# A nanobody against 2,4-dihydroxyhept-2-ene-1,7-dioic acid aldolase

The target is bacterial 2,4-dihydroxyhept-2-ene-1,7-dioic acid aldolase.

Target sequence: MADLRGARPMQTEATVATQHGALYIKKLCRHFGHKVPVQRADNKARIEFPFGDCRIVVDDNHVHFTMTVAAPDDLSRAEQVVADHFVRMATHDQPQVVWNRSRS

Starting nanobody, numbered sequentially along the chain: QVKLQQSGGGLVQPGGSLRLSCAASESILRGYVVGWYRQAPGNQRELVATIGTNGRAVYADSVKGRFTISRDNAKNTVYLQMNNLEPGDTAVYYCNLDNFGIGGPEIDYWGQGTQVTVSS

Co-folded model of the target and the binder:
Amino acid sequence: MADLRGARPMQTEATVATQHGALYIKKLCRHFGHKVPVQRADNKARIEFPFGDCRIVVDDNHVHFTMTVAAPDDLSRAEQVVADHFVRMATHDQPQVVWNRSRS
Amino acid sequence: QVKLQQSGGGLVQPGGSLRLSCAASESILRGYVVGWYRQAPGNQRELVATIGTNGRAVYADSVKGRFTISRDNAKNTVYLQMNNLEPGDTAVYYCNLDNFGIGGPEIDYWGQGTQVTVSS
Repeated sequence: MADLRGARPMQTEATVATQHGALYIKKLCRHFGHKVPVQRADNKARIEFPFGDCRIVVDDNHVHFTMTVAAPDDLSRAEQVVADHFVRMATHDQPQVVWNRSRS
Repeated sequence: QVKLQQSGGGLVQPGGSLRLSCAASESILRGYVVGWYRQAPGNQRELVATIGTNGRAVYADSVKGRFTISRDNAKNTVYLQMNNLEPGDTAVYYCNLDNFGIGGPEIDYWGQGTQVTVSS
């Protein structure tokens, strides 16, 4: 019998449709860069939260979030923090963030 | 109202050690990420270290291996142990509690600042 049933997810991802992704990620990185380590290069960014690692890829029509959390109980916190701040900065088109969880 | 009282700074020679303390006036530490930041004259405030509610710590590259952040929720106190200090560590150090907007508005509190001077 596999012990993997009921395992709690430690990774989540979202793909957000927007043509303003570069602007929104610049704002997000500036906000969190005052608080936690942030690396930004080209179309990619990484935000190192105490509760998890957030990696971002931007293309012309989407923003792709991938987060891996330190503990399963932090997953909801990580999703809420990133999505709430992203939506606050997304003033041009009010995009929706839908998370899809998986084991990491 | 929450107050953060800092202590433990001072003048030290290169290679020396200091331990900074930051005590919260109320039992709120469990709900907050704790951070230490520093600001040298003429520079922007920069992150030194953070420690999450789960105890996971993240450090700026410039202090990794030399500084250790910790929290004692029972005493409502956070610490920064600074070892092998260098002149470049000279700054005013600030402790910070930040809820990152969890469950409501984004709320943070700052300590008053503690001077650390590393000079031969």

All the structures and binding outcomes here come from computation, and none has been measured.

## CDR3 and the target's helices

What does Asp98Pro, in the binder's CDR3, do to the starting design? Predicted affinity falls. Asp98 forms a salt bridge with the target's Lys35, and the proline variant has no reliably modelled pose. Proline cannot bond to lysine through its side chain and also restricts the backbone, so either effect could be responsible. The starting design stays.

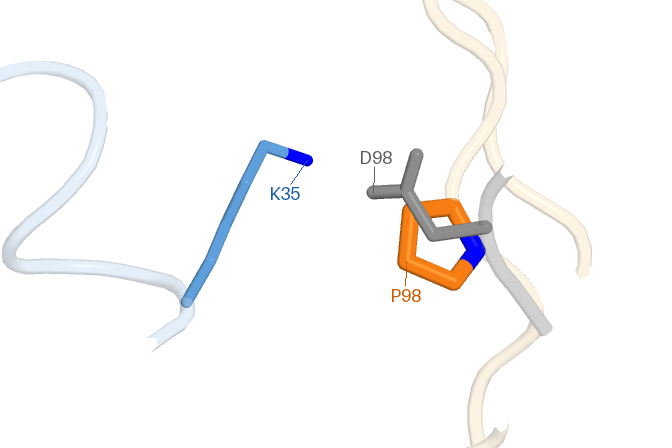
Asp98Pro beside the target's Lys35, with the variant laid onto the earlier pose; in the close-ups, the old side chain is gray, the new one orange and the target's residues blue. The close-ups each come from a single predicted structure, whose polar contacts are dashed; the text follows the consensus of the predictions, so the two can differ.

How does Glu106Leu, further along CDR3, fare? It brings a large predicted loss and is dropped. Glu106 hydrogen-bonds to the target's helical His31 and His85 and makes another salt bridge with Lys35. Leucine can do none of this, and the variant's placement is uncertain. This patch probably suits a polar side chain better than a hydrocarbon.

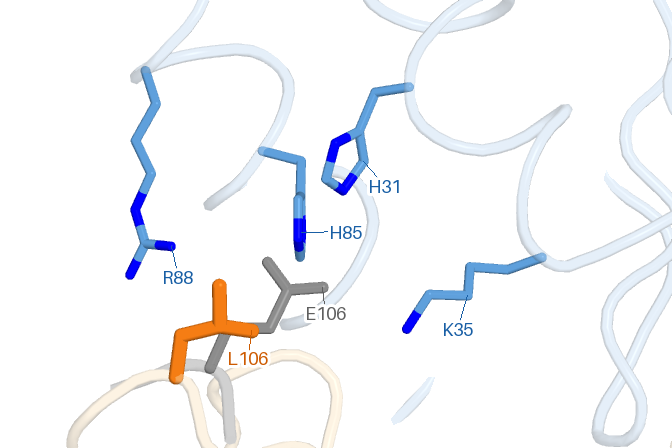
Glu106Leu with the target's His31, Lys35, His85 and Arg88.

What happens with Gly101Asp+Ile102Leu, at neighboring CDR3 positions? Predicted affinity falls sharply, so neither edit is kept. Gly101 has no lasting contact with the target, while Ile102 lies against its helical Arg77, Gln80 and Val81. The variant gives no dependable pose. Aspartate might limit a turn that glycine allows, or leucine's branching might fit the helix poorly, but this step cannot separate the two.

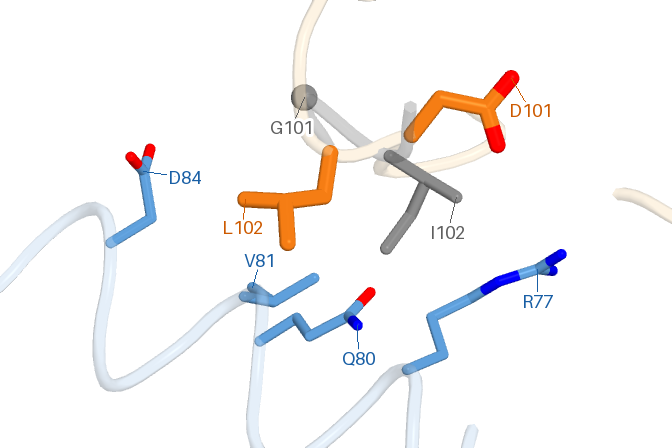
Gly101Asp+Ile102Leu with the target's Arg77, Gln80, Val81 and Asp84.

## The target's Pro50 loop and Lys35

What is the effect of Arg56Val in CDR2? The predicted loss is large, and the arginine stays. Arg56 hydrogen-bonds to the backbone of the target's Pro50, in a loop between strands. With valine, the model cannot place the binder with confidence. A short nonpolar side chain presumably lacks both the reach and the hydrogen-bond donors that this stretch of backbone calls for.

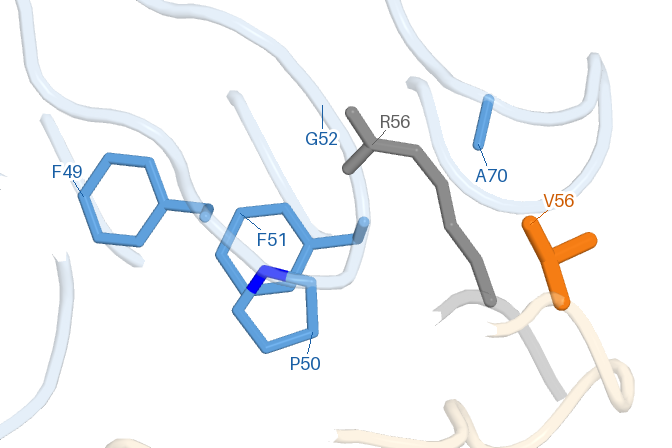
Arg56Val with the target's Phe49, Pro50, Phe51, Gly52 and Ala70.

Back in CDR3, how does Asp98Ser compare with the starting design? Predicted affinity is about unchanged, and the edit is not adopted. The salt bridge to the target's Lys35 becomes a hydrogen bond from serine to the same residue. A negative charge therefore seems dispensable here, which suggests that proline's problem is its rigidity or its lack of a polar group.

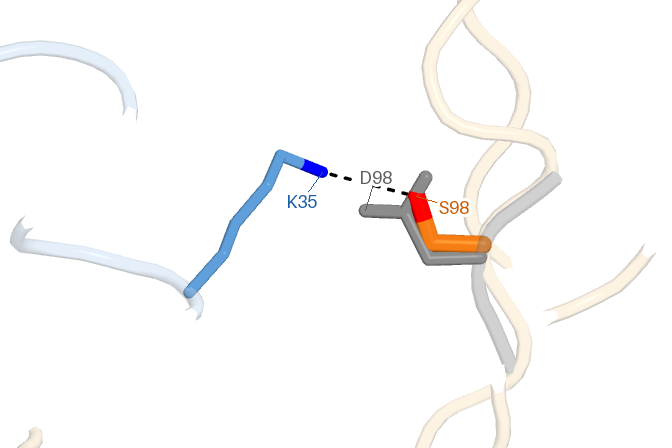
Asp98Ser with the target's Lys35.

What follows from Phe100Leu, also in CDR3? A predicted loss, so phenylalanine remains. Phe100 nestles among the target's Phe32, Lys35, Val36, Phe49, Phe51 and Val81, a largely hydrophobic pocket where helices meet the Pro50 loop. The leucine variant has no trustworthy pose. Leucine is hydrophobic too, but it probably fills less of the pocket, and it offers no ring to the aromatic neighbors.

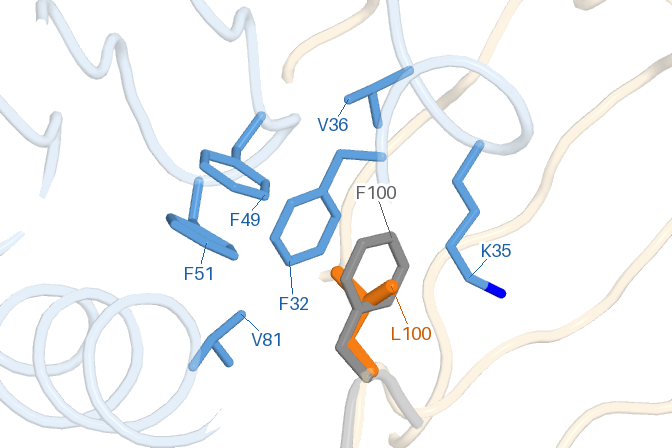
Phe100Leu with the target's Phe32, Lys35, Val36, Phe49, Phe51 and Val81.

## Around Asp74 and Pro37 of the target

Where does Asn54Ser in CDR2 lead? To a large predicted gain, making this the best design so far. Asparagine and serine both hydrogen-bond to the target's helical Asp74, while the binder's Val33 now also touches the target's Phe51. The shorter serine may let the binder settle closer while keeping its bond, though these modest contact changes do not fully explain so large an effect.

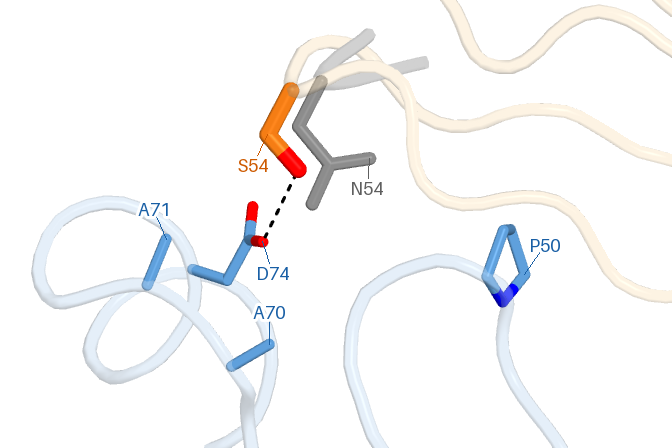
Asn54Ser with the target's Pro50, Ala70, Ala71 and Asp74.

With Ser54 in place, what does Val58Leu+Asp98Gln do? Predicted affinity drops steeply, and both edits are discarded. In CDR2, Val58 rests on the target's Pro37 and Pro50, whereas leucine leaves Pro37 and lies against Glu48, Phe49 and Pro50. Gln98 replaces the salt bridge to the target's Lys35 with a hydrogen bond. Since serine makes that same trade harmlessly, suspicion falls on Leu58, but glutamine is longer than serine and could share the blame.

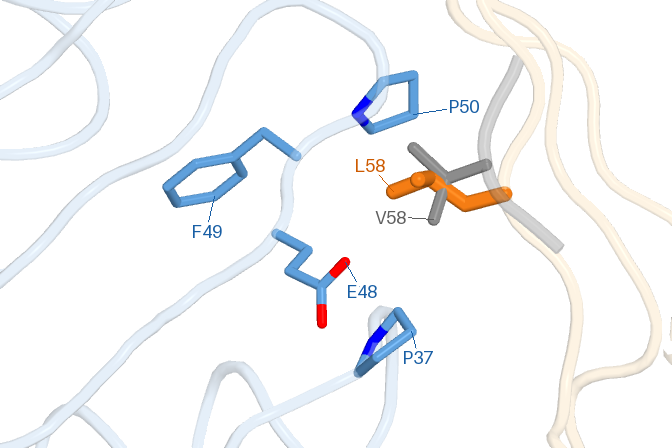
Val58Leu with the target's Pro37, Glu48, Phe49 and Pro50.

## CDR1, CDR3 and the target's helical face

How does Gly31Ser+Glu106Gly, pairing CDR1 with CDR3, turn out? It gives a predicted loss and is set aside. The binder's position 31, previously without a stable contact, gains a backbone hydrogen bond to the target's Arg77. So does the binder's Asn99, and its framework Leu47 picks up contact with the target's Lys35. Gly106, however, gives up all of glutamate's interactions with the target's His31, His85 and Lys35. That sacrifice plausibly outweighs the additions, in line with Glu106Leu, although neither edit is tested alone.

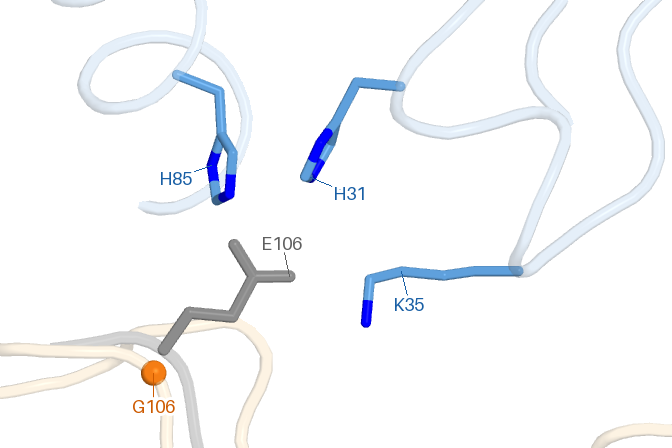
Glu106Gly with the target's His31, Lys35 and His85.

What comes of Phe100Val+Ile102Leu in CDR3? Predicted affinity falls a long way, and the Ser54 design stands. Phe100's fit in the target's hydrophobic pocket and Ile102's contacts with its Arg77, Gln80 and Val81 give way to an uncertain pose. Valine is smaller still than the leucine tried at position 100, so an underfilled pocket is a reasonable guess. Yet Ile102Leu has now appeared in two losing pairs and may contribute as well.

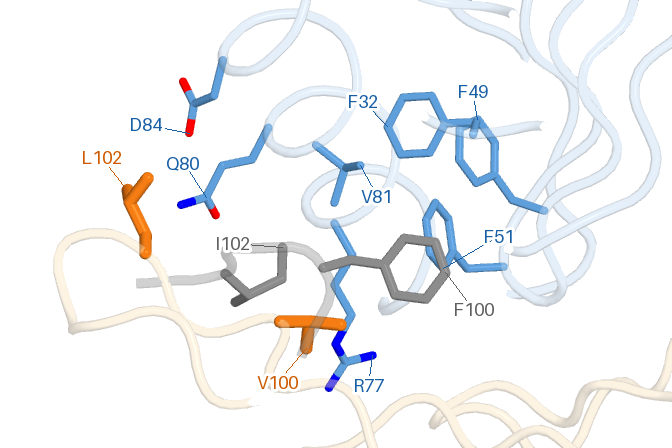
Phe100Val+Ile102Leu, laid onto the earlier pose, with the target's Phe32, Phe49, Phe51, Arg77, Gln80, Val81 and Asp84.

## Between the Pro50 loop and Arg77

What does Val33Phe in CDR1 bring? Predicted affinity rises, and the edit joins Ser54 in the best design so far. Phenylalanine touches the same target residues as valine, Pro50 and Phe51, but a broad aromatic face probably covers those rings better. The surroundings also adjust: the binder's Arg56 gains contact with the target's Gly52, Phe100 exchanges the target's Phe32 for Pro50, and Ile102 lets go of the target's Gln80.

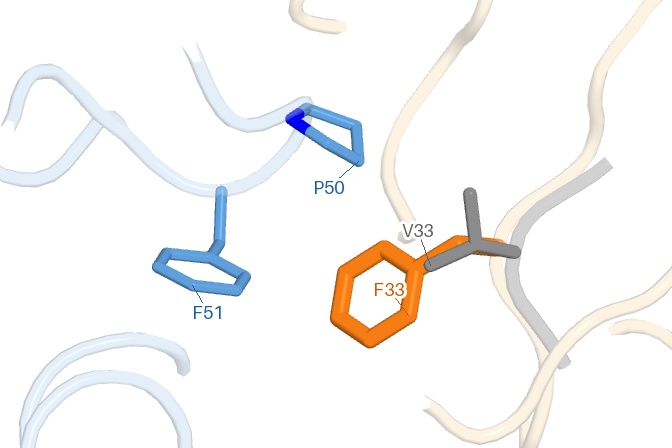
Val33Phe with the target's Pro50 and Phe51.

And Ile51Leu+Ile102Ser, spanning CDR2 and CDR3? The pair yields a predicted gain, and both edits are carried forward. The binder's position 51 only grazes the target's Pro50, before and after. Ser102 gives up isoleucine's contact with the target's Val81 but stays against Arg77 and adds a hydrogen bond to it. The binder's Gly31 backbone and Phe33 ring also engage that arginine, while Phe100 loses touch with the target's Phe51. A small polar residue may help the loops gather around Arg77, but a contribution from Leu51 cannot be excluded.

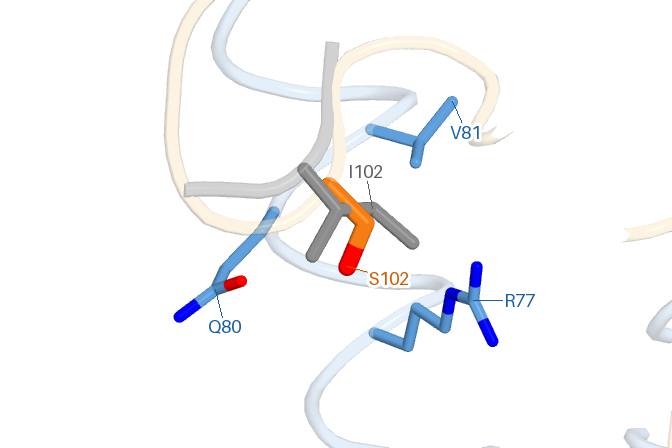
Ile102Ser with the target's Arg77, Gln80 and Val81.

## CDR2 against the target's loops

How does the binder respond to Gly52Leu in CDR2? With a large predicted loss, so the glycine is retained. The binder's Gly52 hardly meets the target's Pro50, yet the leucine variant has no convincing pose. There may be no room for a bulky side chain, or the loop may depend on glycine's backbone freedom. A residue can matter even when it makes little contact.

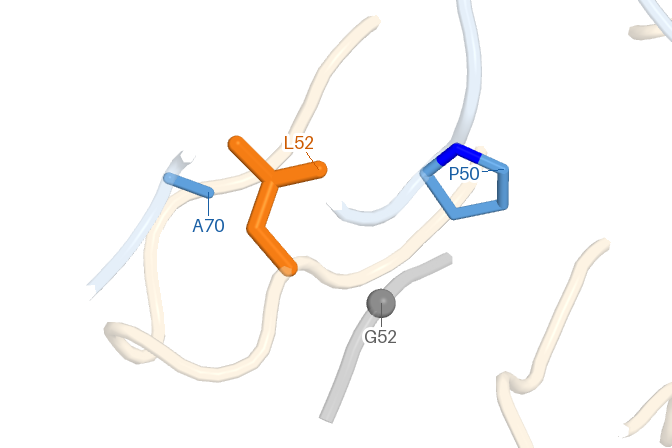
The binder's Gly52Leu with the target's Pro50 and Ala70.

What about Val58His, later in CDR2? Predicted affinity falls heavily, and valine stays. Histidine still lies on the target's Pro37, and the backbone of the binder's Gly103 gains a hydrogen bond to the target's Gln80. But the binder's Thr50 and Arg56 both lose their packing against the target's Pro50, and Phe100 loses the target's Phe49. The larger side chain seems to push the binder off that loop. Leu58 also belongs to a losing design, consistent with limited space here.

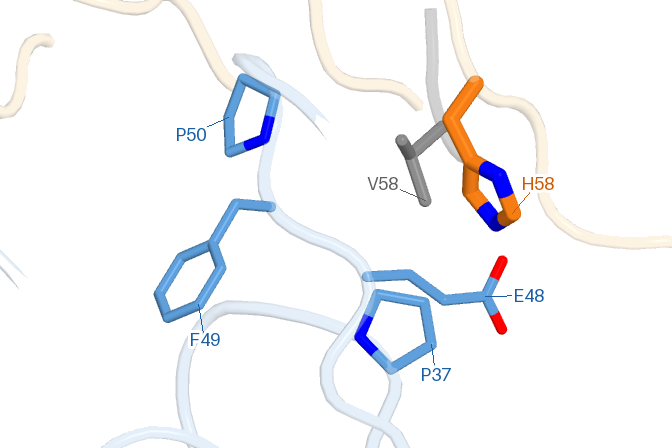
Val58His with the target's Pro37, Glu48, Phe49 and Pro50.

What is the result of Ser54Ile? It is a predicted loss, leaving the best design so far unchanged. Serine's hydrogen bond to the target's Asp74 disappears, and isoleucine instead leans on Ala70 and Ala71 in the preceding loop. Contact with small alanines apparently does not repay the loss of a polar partner for the aspartate.

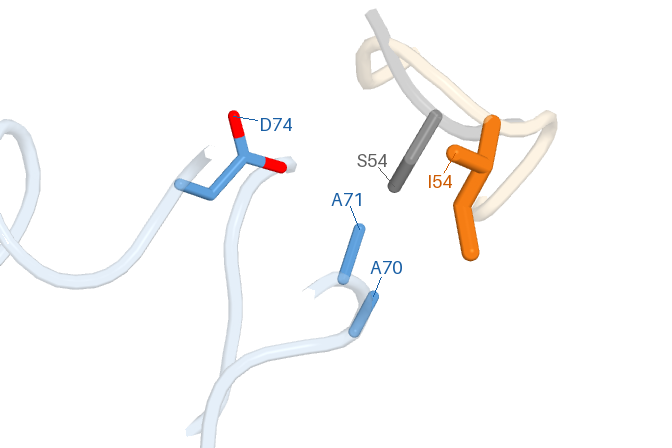
Ser54Ile with the target's Ala70, Ala71 and Asp74.

How do the two CDR2 edits in Ser54Lys+Arg56Ser fare together? The predicted loss is large, and neither is kept. Lys54 abandons the target's Asp74, touching Ala71 and forming a salt bridge with Asp73. Arg56, which by now hydrogen-bonds to the backbone of the target's Phe49 and lies along Pro50, Gly52 and Ala70, becomes a serine with just a hydrogen bond to the Pro50 backbone. Either change could be costly, given the single edits at these positions, and the new salt bridge does not rescue the pair.

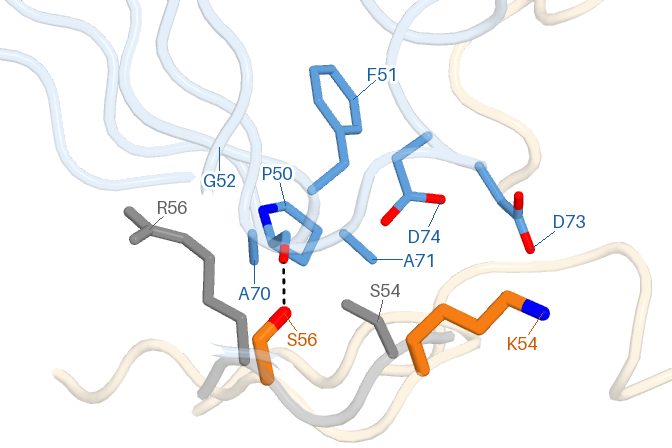
Ser54Lys+Arg56Ser with the target's Pro50, Phe51, Gly52, Ala70, Ala71, Asp73 and Asp74.

## CDR2 and CDR1 beside the Asp74 helix

What does Thr53Gln in CDR2 change? Predicted affinity holds about level, and the edit is not taken up. Thr53 hydrogen-bonds to the target's Asp74, whereas glutamine merely brushes its Arg77. This bond appears expendable, perhaps because the binder's Ser54 is still there to partner the aspartate.

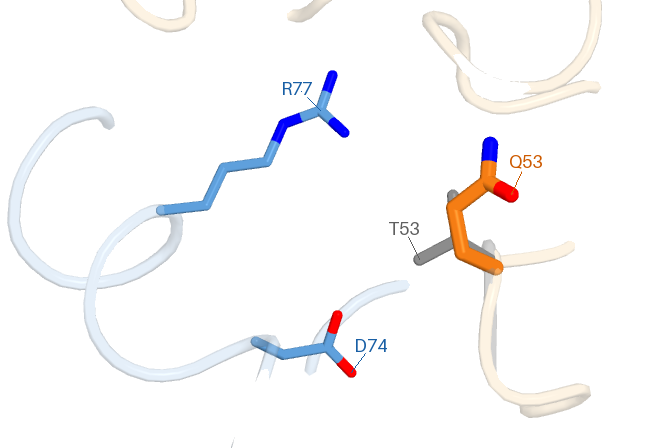
Thr53Gln with the target's Asp74 and Arg77.

What happens with Gly31Phe in CDR1? There is no clear predicted gain or loss, so glycine stays. The hydrogen bond to the target's Arg77 survives, as it comes from the binder's backbone, and the ring adds no contact. Elsewhere, Thr53 loses its bond to the target's Asp74 and Glu106 its salt bridge to the target's Lys35. That salt bridge alone may thus not explain the earlier predicted losses at position 106.

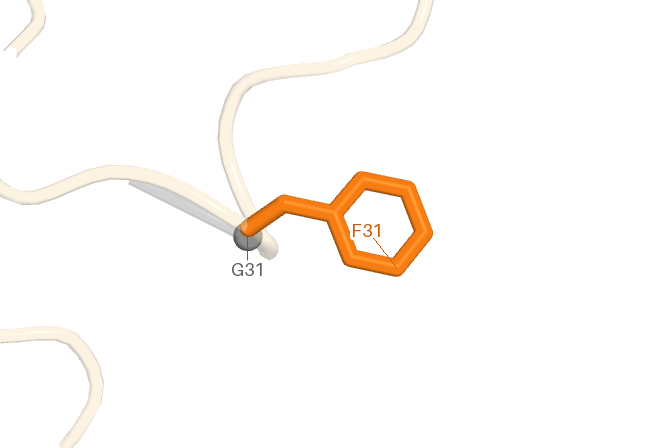
The binder's Gly31Phe, with no target residue near enough to be drawn.

## The whole interface

The best design overall carries Val33Phe+Ile51Leu+Asn54Ser+Ile102Ser. Its predicted affinity is far above that of the starting nanobody, and its interface is modelled with confidence.

Final sequence: QVKLQQSGGGLVQPGGSLRLSCAASESILRGYFVGWYRQAPGNQRELVATLGTSGRAVYADSVKGRFTISRDNAKNTVYLQMNNLEPGDTAVYYCNLDNFGSGGPEIDYWGQGTQVTVSS

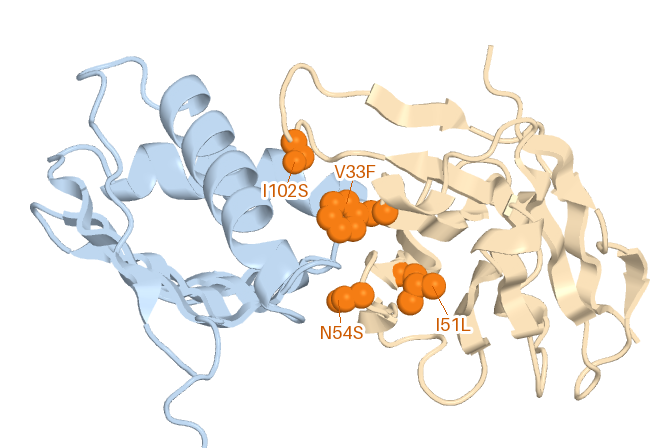
The final complex, with the target pale blue, the binder pale orange and the side chains that differ from the start shown as orange spheres.

The predictions favor aromatic rings at the center of the interface. The binder's Phe100 occupies the pocket by the target's Val36, Phe49 and Val81, and its Phe33 covers the target's Pro50 and Phe51. Arg56 reaches along the same target loop, combining packing with a hydrogen bond to the backbone.

Along the target's Asp74 and Arg77 helix, they favor small polar side chains: serine at binder position 54 and, with the caveat that it arrives alongside Leu51, serine at 102. Near the target's Lys35, which the binder's framework Tyr37 also holds throughout the start and final designs, position 98 accepts aspartate or serine, and glutamate is the best residue tried at 106. Binder positions 31 and 53 appear more tolerant.

The predictions argue against added bulk at the binder's Gly52 and Val58, smaller side chains at Phe100 and Arg56, proline at 98, and hydrophobic replacements at 54 and 106. They favor a close fit around the target's Pro50 loop, with polar partners for the charged residues beside it, over extra contacts that disturb that fit.